The target is L-rhamnose mutarotase from Micrococcus.

Target sequence: MRIEMERFRVRAGKEARAREWIAFLRENPETFRETLEPERMYVETIFSETVGDALYLWWYTLQGEDGAELSDSTHWLDERHAAYWRECIDPDEPSLLLTPEVHMSPERVEDAMRPLGE

Starting minibinder sequence: MFISFKSLVNTAKRIVELDEKGELNKKDIKKYKRHLKFSKRFVDFYLNDPESSEKVKKDALLLKEVAEKFLQ

Predicted starting complex, target first:
């Protein structure tokens, strides 16, 4: 299991575009969900925070380490994601990656996060 | 779907490291092929953006060169 919590700075002046990006994902949940299984992404949650005038987006992800292959069926979302990312995310601001210390789920939830075919 | 520019650059650096050690094989290339294809959506944008720092341009150029070499 790969557990990541990473923060990225939104470019100054791109806050509204970043909110459009998040609204797009929120308004298209089935399309967003289609990207998860091919990537072995069990959970993908996006948080935002504002510190002073700076907008930050946090990605929280739980992903299988067994190397799921990306599906061709999600290629147009790849293009939309890349377009928003390069427009909205400041590539010069170092991201902040947290160290996972403790992670726990009920056994039935952990079982659902195992590779298929066990 | 989560792929960052940073993760693409790290993939390119890993490929160069394996290639220099003589340890890059077809399985590794296949594993990274989607990341390298995805990188095309970033490279020209950052290389042509006058606001890109020298570090970002250097990283984008590395990514471009690795993708061109190993996607053929």
């Amino acid at each position: 299991m790969r557990i990541e919590m990473e923060r990225f700075r939104v470019r100054a002046g791109k806050e509204a575009r970043a909110r459009e990006w998040i609204a797009f994902l929120r308004e298209n949940p089935e399309t967003f969900r289609e990207t998860l299984e091919p990537e072995r992404m069990y959970v993908e949650t996006i948080f935002s925070e504002t510190v002073g005038d700076a907008l930050y987006l946090w990605w929280y992800t739980l992903q299988g380490e067994d190397g799921a292959e990306l599906s061709d069926s999600t290629h147009w979302l790849d293009e939309r994601h890349a377009a928003y990312w390069r427009e909205c995310i400041d590539p010069d601001e170092p991201s902040l990656l947290l160290t996972p210390e403790v992670h726990m789920s009920p056994e039935r939830v952990e079982d659902a996060m195992r590779p298929l075919g066990e | 779907m989560f792929i960052s520019f940073k993760s693409l650059v790290n993939t390119a650096k890993r490929i160069v490291e394996l290639d220099e050690k003589g340890e890059l094989n077809k399985k590794d290339i296949k594993k990274y092929k989607r990341h390298l294809k995805f990188s095309k959506r970033f490279v020209d944008f950052y290389l042509n953006d006058p606001e890109s720092s020298e570090k970002v341009k250097k990283d984008a150029l590395l990514l471009k060169e690795v993708a061109e070499k190993f996607l053929q």

All structures here, and the effect of every replacement, are computed predictions rather than measurements.

Round 1 makes the replacement Arg34Met in the binder's second helix, where the arginine forms a salt bridge with target Asp78. The variant is a poorer predicted binder than the starting design, which remains the baseline. It cannot be placed reliably on the target, though the lost charge pairing is a plausible cause.

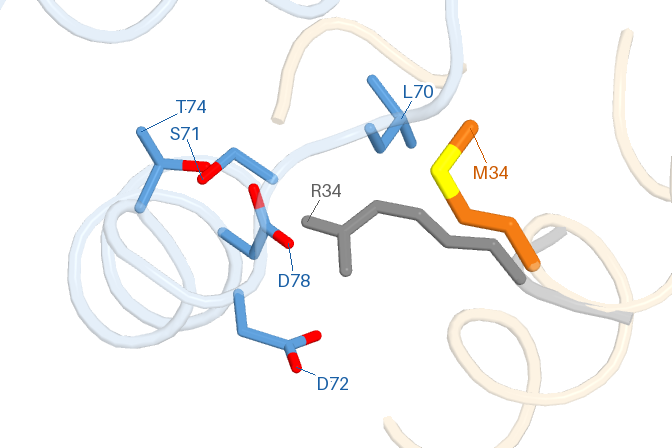
Arg34Met overlaid on the baseline pose, with the old side chain gray, the new one orange, and target residues including Asp72 and Asp78 blue. Throughout, dashed lines are the polar contacts of just the one model drawn; the description keeps to bonds found in a majority of the models.

Round 2 tries Phe5Met/Asp49Tyr. Phe5, in the first helix, grazes target Trp85 and Pro91, while loop residue Asp49 just reaches target Arg11. Predicted binding is weaker. The pose is uncertain, and such faint original contacts do not explain the decline.

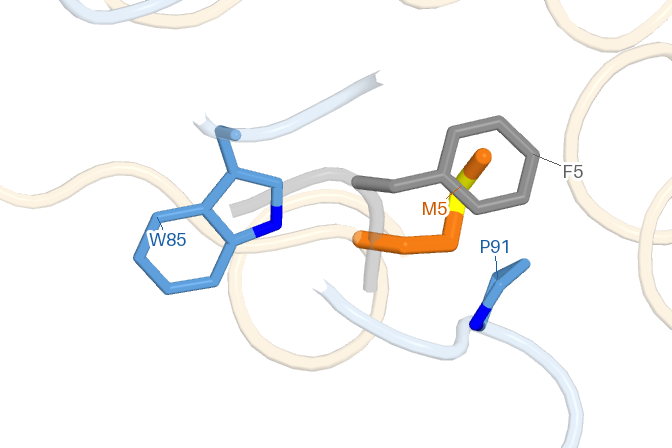
Phe5Met beside target Trp85 and Pro91.

Round 3 introduces Tyr46Met in the second helix, where the tyrosine rests against target Pro91. The variant ranks lower and has no dependable pose. Aromatic rings stack well on proline, and a flexible methionine may be a poor substitute.

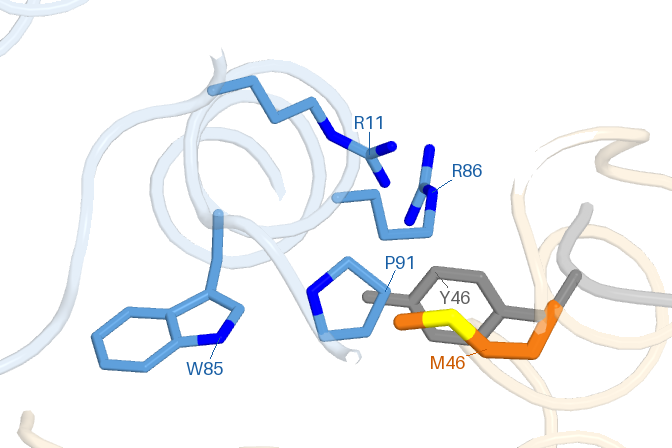
Tyr46Met with target Arg11, Trp85, Arg86 and Pro91.

In round 4, Tyr46Ala alters the same contact with target Pro91. This is expected to hurt, and the placement is again unclear. Since neither a long nor a short nonpolar side chain matches tyrosine, its ring or hydroxyl probably matters.

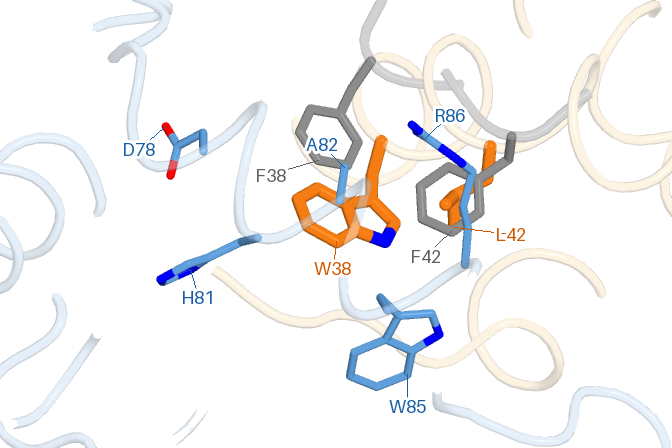
Tyr46Ala near target Trp85, Arg86 and Pro91.

Round 5 applies Phe38Trp/Phe42Leu to the second helix. Both residues face a target helix, Phe38 touching its Asp78, His81 and Ala82, and Phe42 its Ala82, Trp85 and Arg86. The pair is predicted to diminish binding, and no trustworthy pose emerges. Tryptophan might crowd one site, or leucine underfill the other.

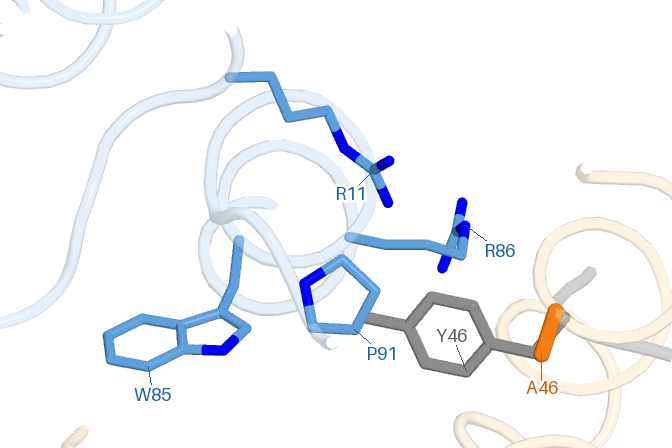
Phe38Trp/Phe42Leu opposite target Asp78, His81, Ala82, Trp85 and Arg86.

Round 6 tests Arg41Ile, also in the second helix. The arginine lies against target Asp78, Glu79 and Ala82, with a salt bridge to Glu79 and a backbone hydrogen bond to target Arg86. The result is a better predicted binder and becomes the baseline.

Ile41 gives up the salt bridge but keeps the hydrogen bond, and contacts Glu79, Ala82 and Arg86. Elsewhere, binder Phe5 settles onto target Pro91 and binder Lys37 bonds to the backbone of target Asp72, while some contacts with target His81 disappear. A compact nonpolar side chain may suit the surface around Ala82 better than a positive charge close to Arg86.

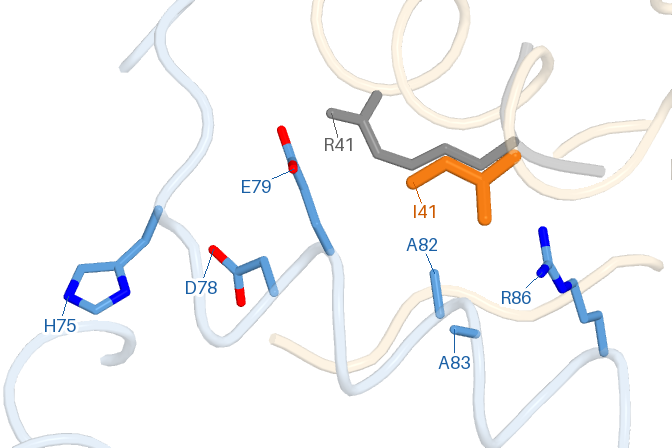
Arg41Ile with target Asp78, Glu79, Ala82 and Arg86.

Round 7 brings Phe5Trp/Lys6Asp to the first helix. Phe5 sits on target Pro91, and Lys6 makes a salt bridge with target Glu6 and a hydrogen bond with target Ser95. Together the replacements are predicted to boost binding, and both are carried forward.

Trp5 stays on Pro91. Asp6 loses the salt bridge but touches target Pro94 and hydrogen bonds to both the backbone and side chain of Ser95. A broader ring or a better polar fit to this target loop could be responsible, but the two effects cannot be separated.

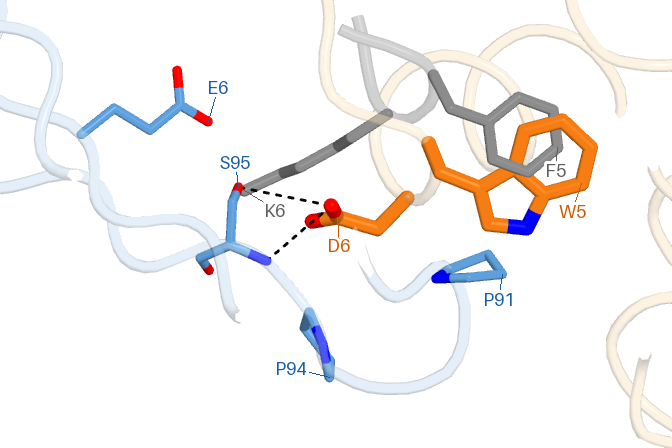
Phe5Trp/Lys6Asp alongside target Glu6, Pro91, Pro94 and Ser95.

Round 8 examines Val43Ser/Phe45Glu in the second helix. Val43 has no consistent partner on the target, whereas Phe45 leans on target Arg86 and Glu87. Predicted binding is much stronger, making this the new baseline.

The pose shifts. Ser43 still lacks a steady contact, but Glu45 meets target Ala82, Ala83 and Arg86 and forms a salt bridge with the arginine. Binder Met1 gains backbone hydrogen bonds to target Thr35 and Glu44, and binder Phe2 gains contact with target Phe8, although Asp6 loses part of its hold on the target loop. Charge pairing with Arg86 is a likely contributor, but this round does not isolate it.

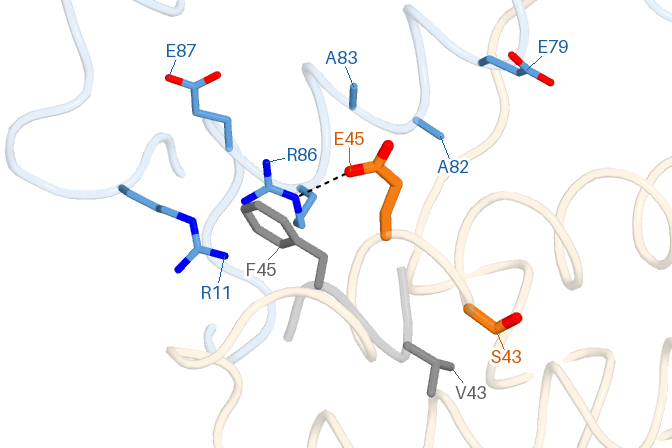
Val43Ser/Phe45Glu with target Ala82, Ala83, Arg86 and Glu87.

Round 9 combines Trp5Phe/Phe42Met. In the baseline, Trp5 covers target Pro91, and Phe42 nestles among target His81, Ala82 and Trp85. The variant ranks lower. Phe5 only brushes Trp85, and Met42 keeps Ala82 and Trp85 but loses His81. Reduced aromatic packing at either position could account for the drop.

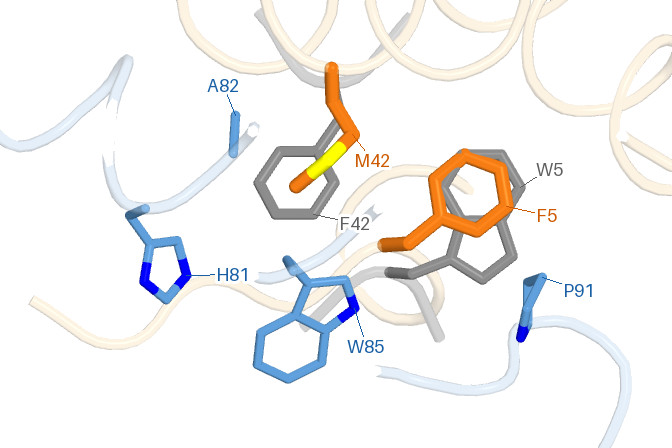
Trp5Phe/Phe42Met near target His81, Ala82, Trp85 and Pro91.

Round 10 makes Asp6Lys/Glu45Phe. Asp6 bonds to the backbone of target Ser95, and Glu45 pairs with target Arg86. Restoring these two starting residues gives a far poorer predicted binder with no reliable pose. Both acidic groups are gone, and either loss might be to blame.

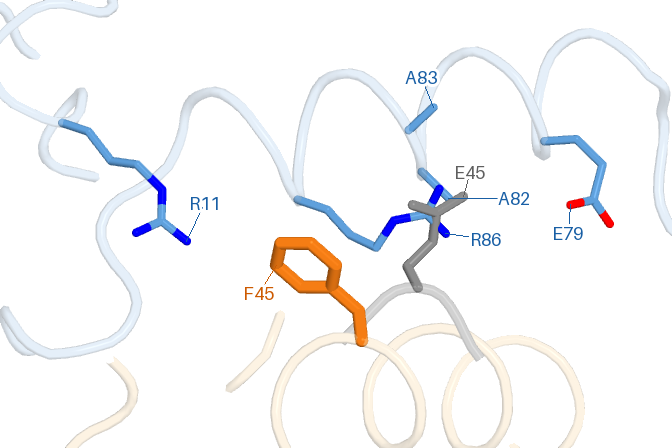
Glu45Phe with target Arg11, Glu79, Ala82, Ala83 and Arg86.

Round 11 turns to the binder's N-terminal loop with Met1Arg. The methionine tucks against target Phe32, Thr35, Leu77 and His81, with backbone hydrogen bonds to target Thr35, Glu39 and Glu44. The change is expected to hurt badly. Its contacts cannot be determined, but a charged side chain probably fits poorly in this largely nonpolar pocket.

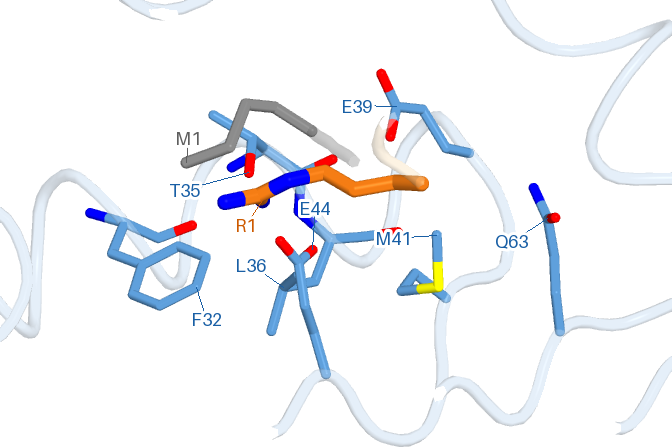
Met1Arg overlaid on the baseline pose, among target Phe32, Thr35, Leu36, Glu39 and Glu44.

In round 12, Ser4Leu changes a residue of the same loop that adjoins target Phe8 and Trp85. Predicted binding is much weaker, and the pose is unresolved. Aromatic neighbors often welcome leucine, but here there may be room only for something small.

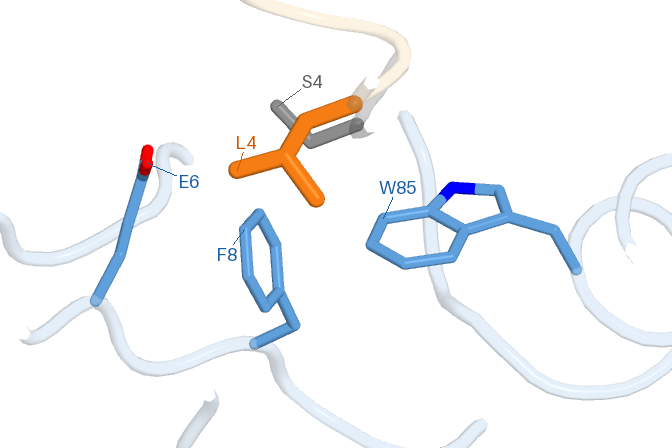
Ser4Leu beside target Glu6, Phe8 and Trp85.

Round 13 tests Glu45Ala, at the residue that contacts target Ala82 and Ala83 and pairs with target Arg86. The design ranks below the baseline. Ala45 still touches Arg86, but without the salt bridge or the contacts to the two alanines. This single replacement suggests that glutamate's charge, reach or both contribute.

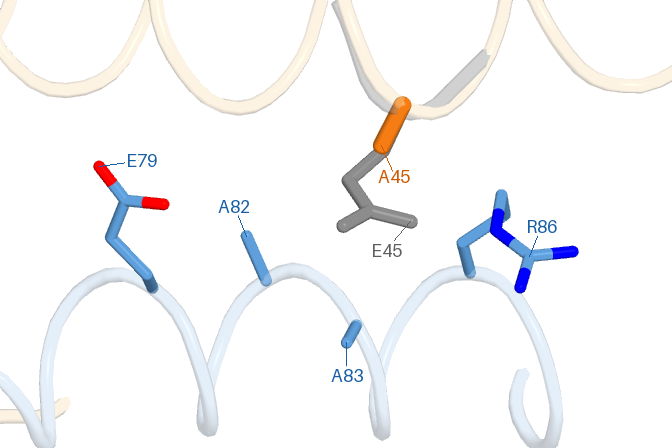
Glu45Ala facing target Glu79, Ala82, Ala83 and Arg86.

Round 14 tries Asp6Lys/Lys31Phe. Asp6 engages target Ser95, while Lys31, in the second helix, only skims target Ala68 and Glu69. The pair is predicted to diminish binding sharply and leaves the placement uncertain. Lysine's side chain cannot accept a hydrogen bond from the Ser95 backbone, which may matter, though an effect of Phe31 cannot be excluded.

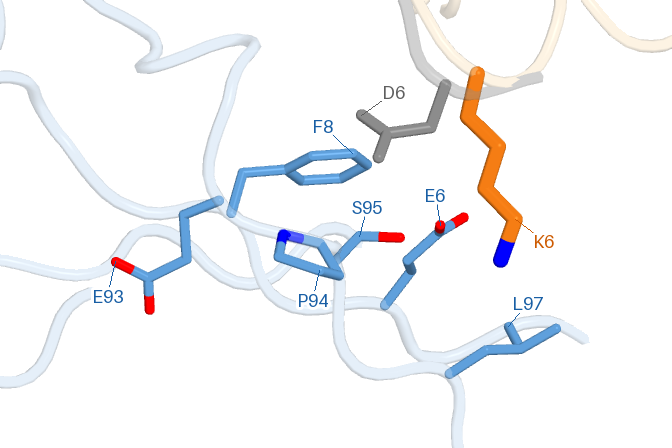
Asp6Lys with target Glu6, Glu93, Pro94 and Ser95.

Round 15 introduces Phe2His/Asp6Leu. Phe2, in the N-terminal loop, is surrounded by target Phe8, Glu44, Trp59, Thr61 and Trp85, and Asp6 bonds to target Ser95. The variant ranks far lower. His2 keeps the same neighbors, but Leu6 hardly reaches Ser95. Binder Trp5 also leaves target Pro91, and binder Ile3 and Phe42 lose target His81. A more polar ring in an aromatic pocket, the missing hydrogen bond at position 6, or both may unsettle the interface.

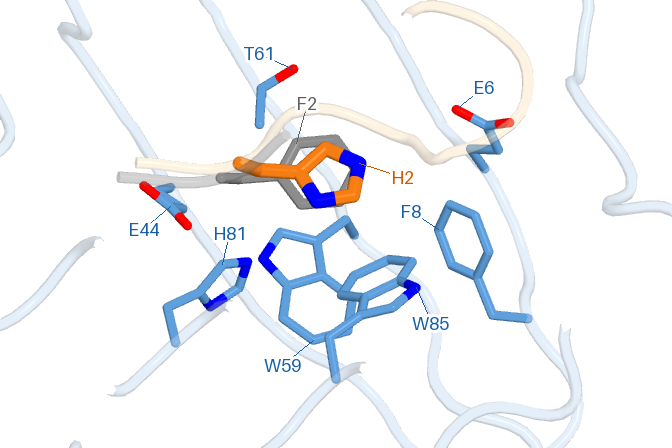
Phe2His among target Phe8, Glu44, Trp59, Thr61 and Trp85.

Round 16 makes Glu45Phe alone, again at the contact with target Ala82, Ala83 and Arg86. This is a much poorer predicted binder. Phe45 retains only packing against Arg86, binder Lys37 loses a salt bridge to target Asp78, and binder Asp6 comes near the like-charged target Glu6. Alanine also lacks the charge yet costs less, so the ring's bulk probably adds a disturbance of its own.

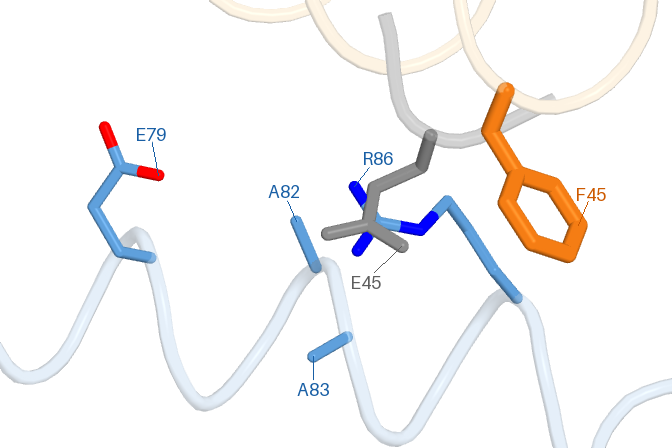
Glu45Phe opposite target Glu79, Ala82, Ala83 and Arg86.

Round 17 places Met1Lys in the pocket lined by target Phe32, Thr35, Leu77 and His81. Predicted binding is far weaker, with no credible pose. As with arginine, the nearby target glutamates apparently do not compensate for putting a charge where methionine packs.

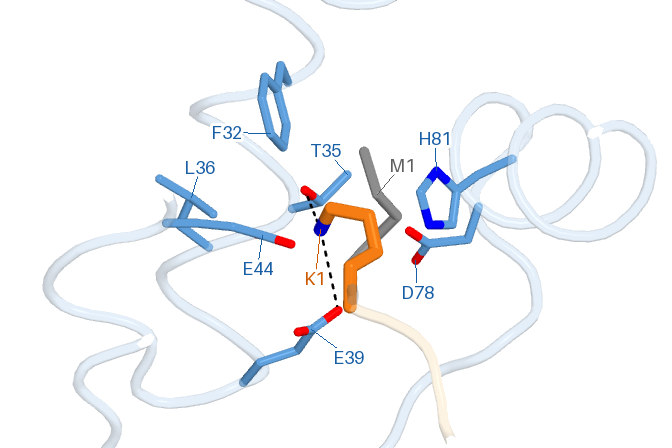
Met1Lys near target Phe32, Thr35, Glu39, Glu44 and His81.

Round 18 applies Lys33Arg/Phe42Val to the second helix. Lys33 forms a salt bridge with target Asp72, and Phe42 contacts target His81, Ala82 and Trp85. The pair is expected to hurt considerably, and its contacts are unresolved. Because arginine preserves the charge, losing the ring is the likelier cause, although neither replacement is tested alone.

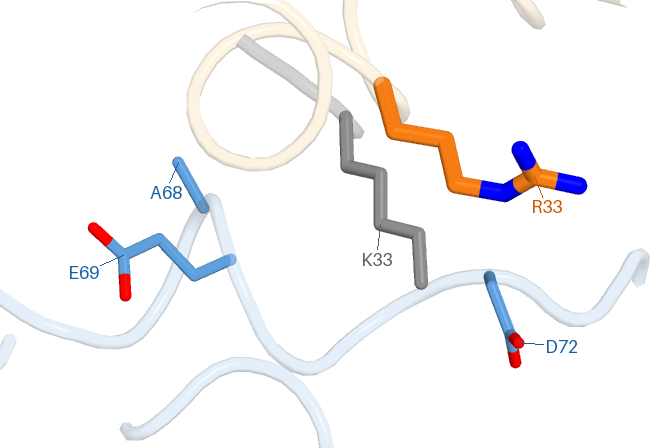
Lys33Arg with target Ala68, Glu69 and Asp72.

The best design is the baseline from round 8, which carries Phe5Trp/Lys6Asp/Arg41Ile/Val43Ser/Phe45Glu. It is a far better predicted binder than the starting design, and its interface is modelled with confidence.

Final sequence: MFISWDSLVNTAKRIVELDEKGELNKKDIKKYKRHLKFSKIFSDEYLNDPESSEKVKKDALLLKEVAEKFLQ

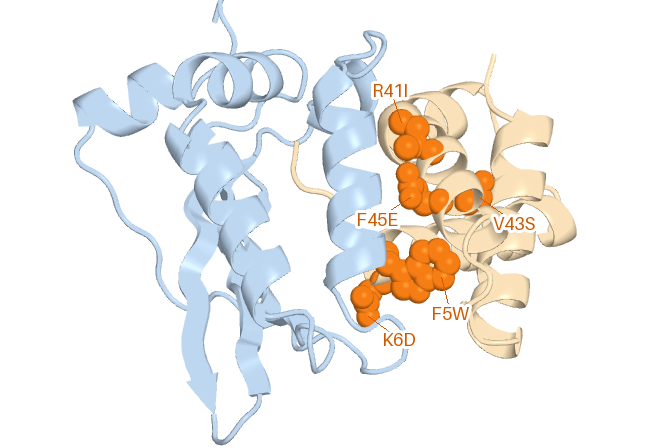
The whole final complex, with the target pale blue, the binder pale orange and the side chains that differ from the start as orange spheres.

The predictions favor a binder that holds this target with its N-terminal residues and its second helix. At the N-terminus, they favor nonpolar Met1 against target Phe32 and Leu77, and a small residue at position 4. Phe2 among the target's aromatic rings, Trp5 on target Pro91 and Asp6 at the backbone of target Ser95 also appear useful, though that evidence comes from paired replacements.

Along the second helix, the predictions prefer isoleucine to arginine at position 41, glutamate at 45 to pair with target Arg86, and tyrosine at 46 against target Pro91. Phe42 seems worth keeping against target His81, Ala82 and Trp85, although it too is only changed in pairs. The clearest things to avoid are a positive side chain at position 1, bulk at 4, phenylalanine in place of the acid at 45, and loss of the ring at 46.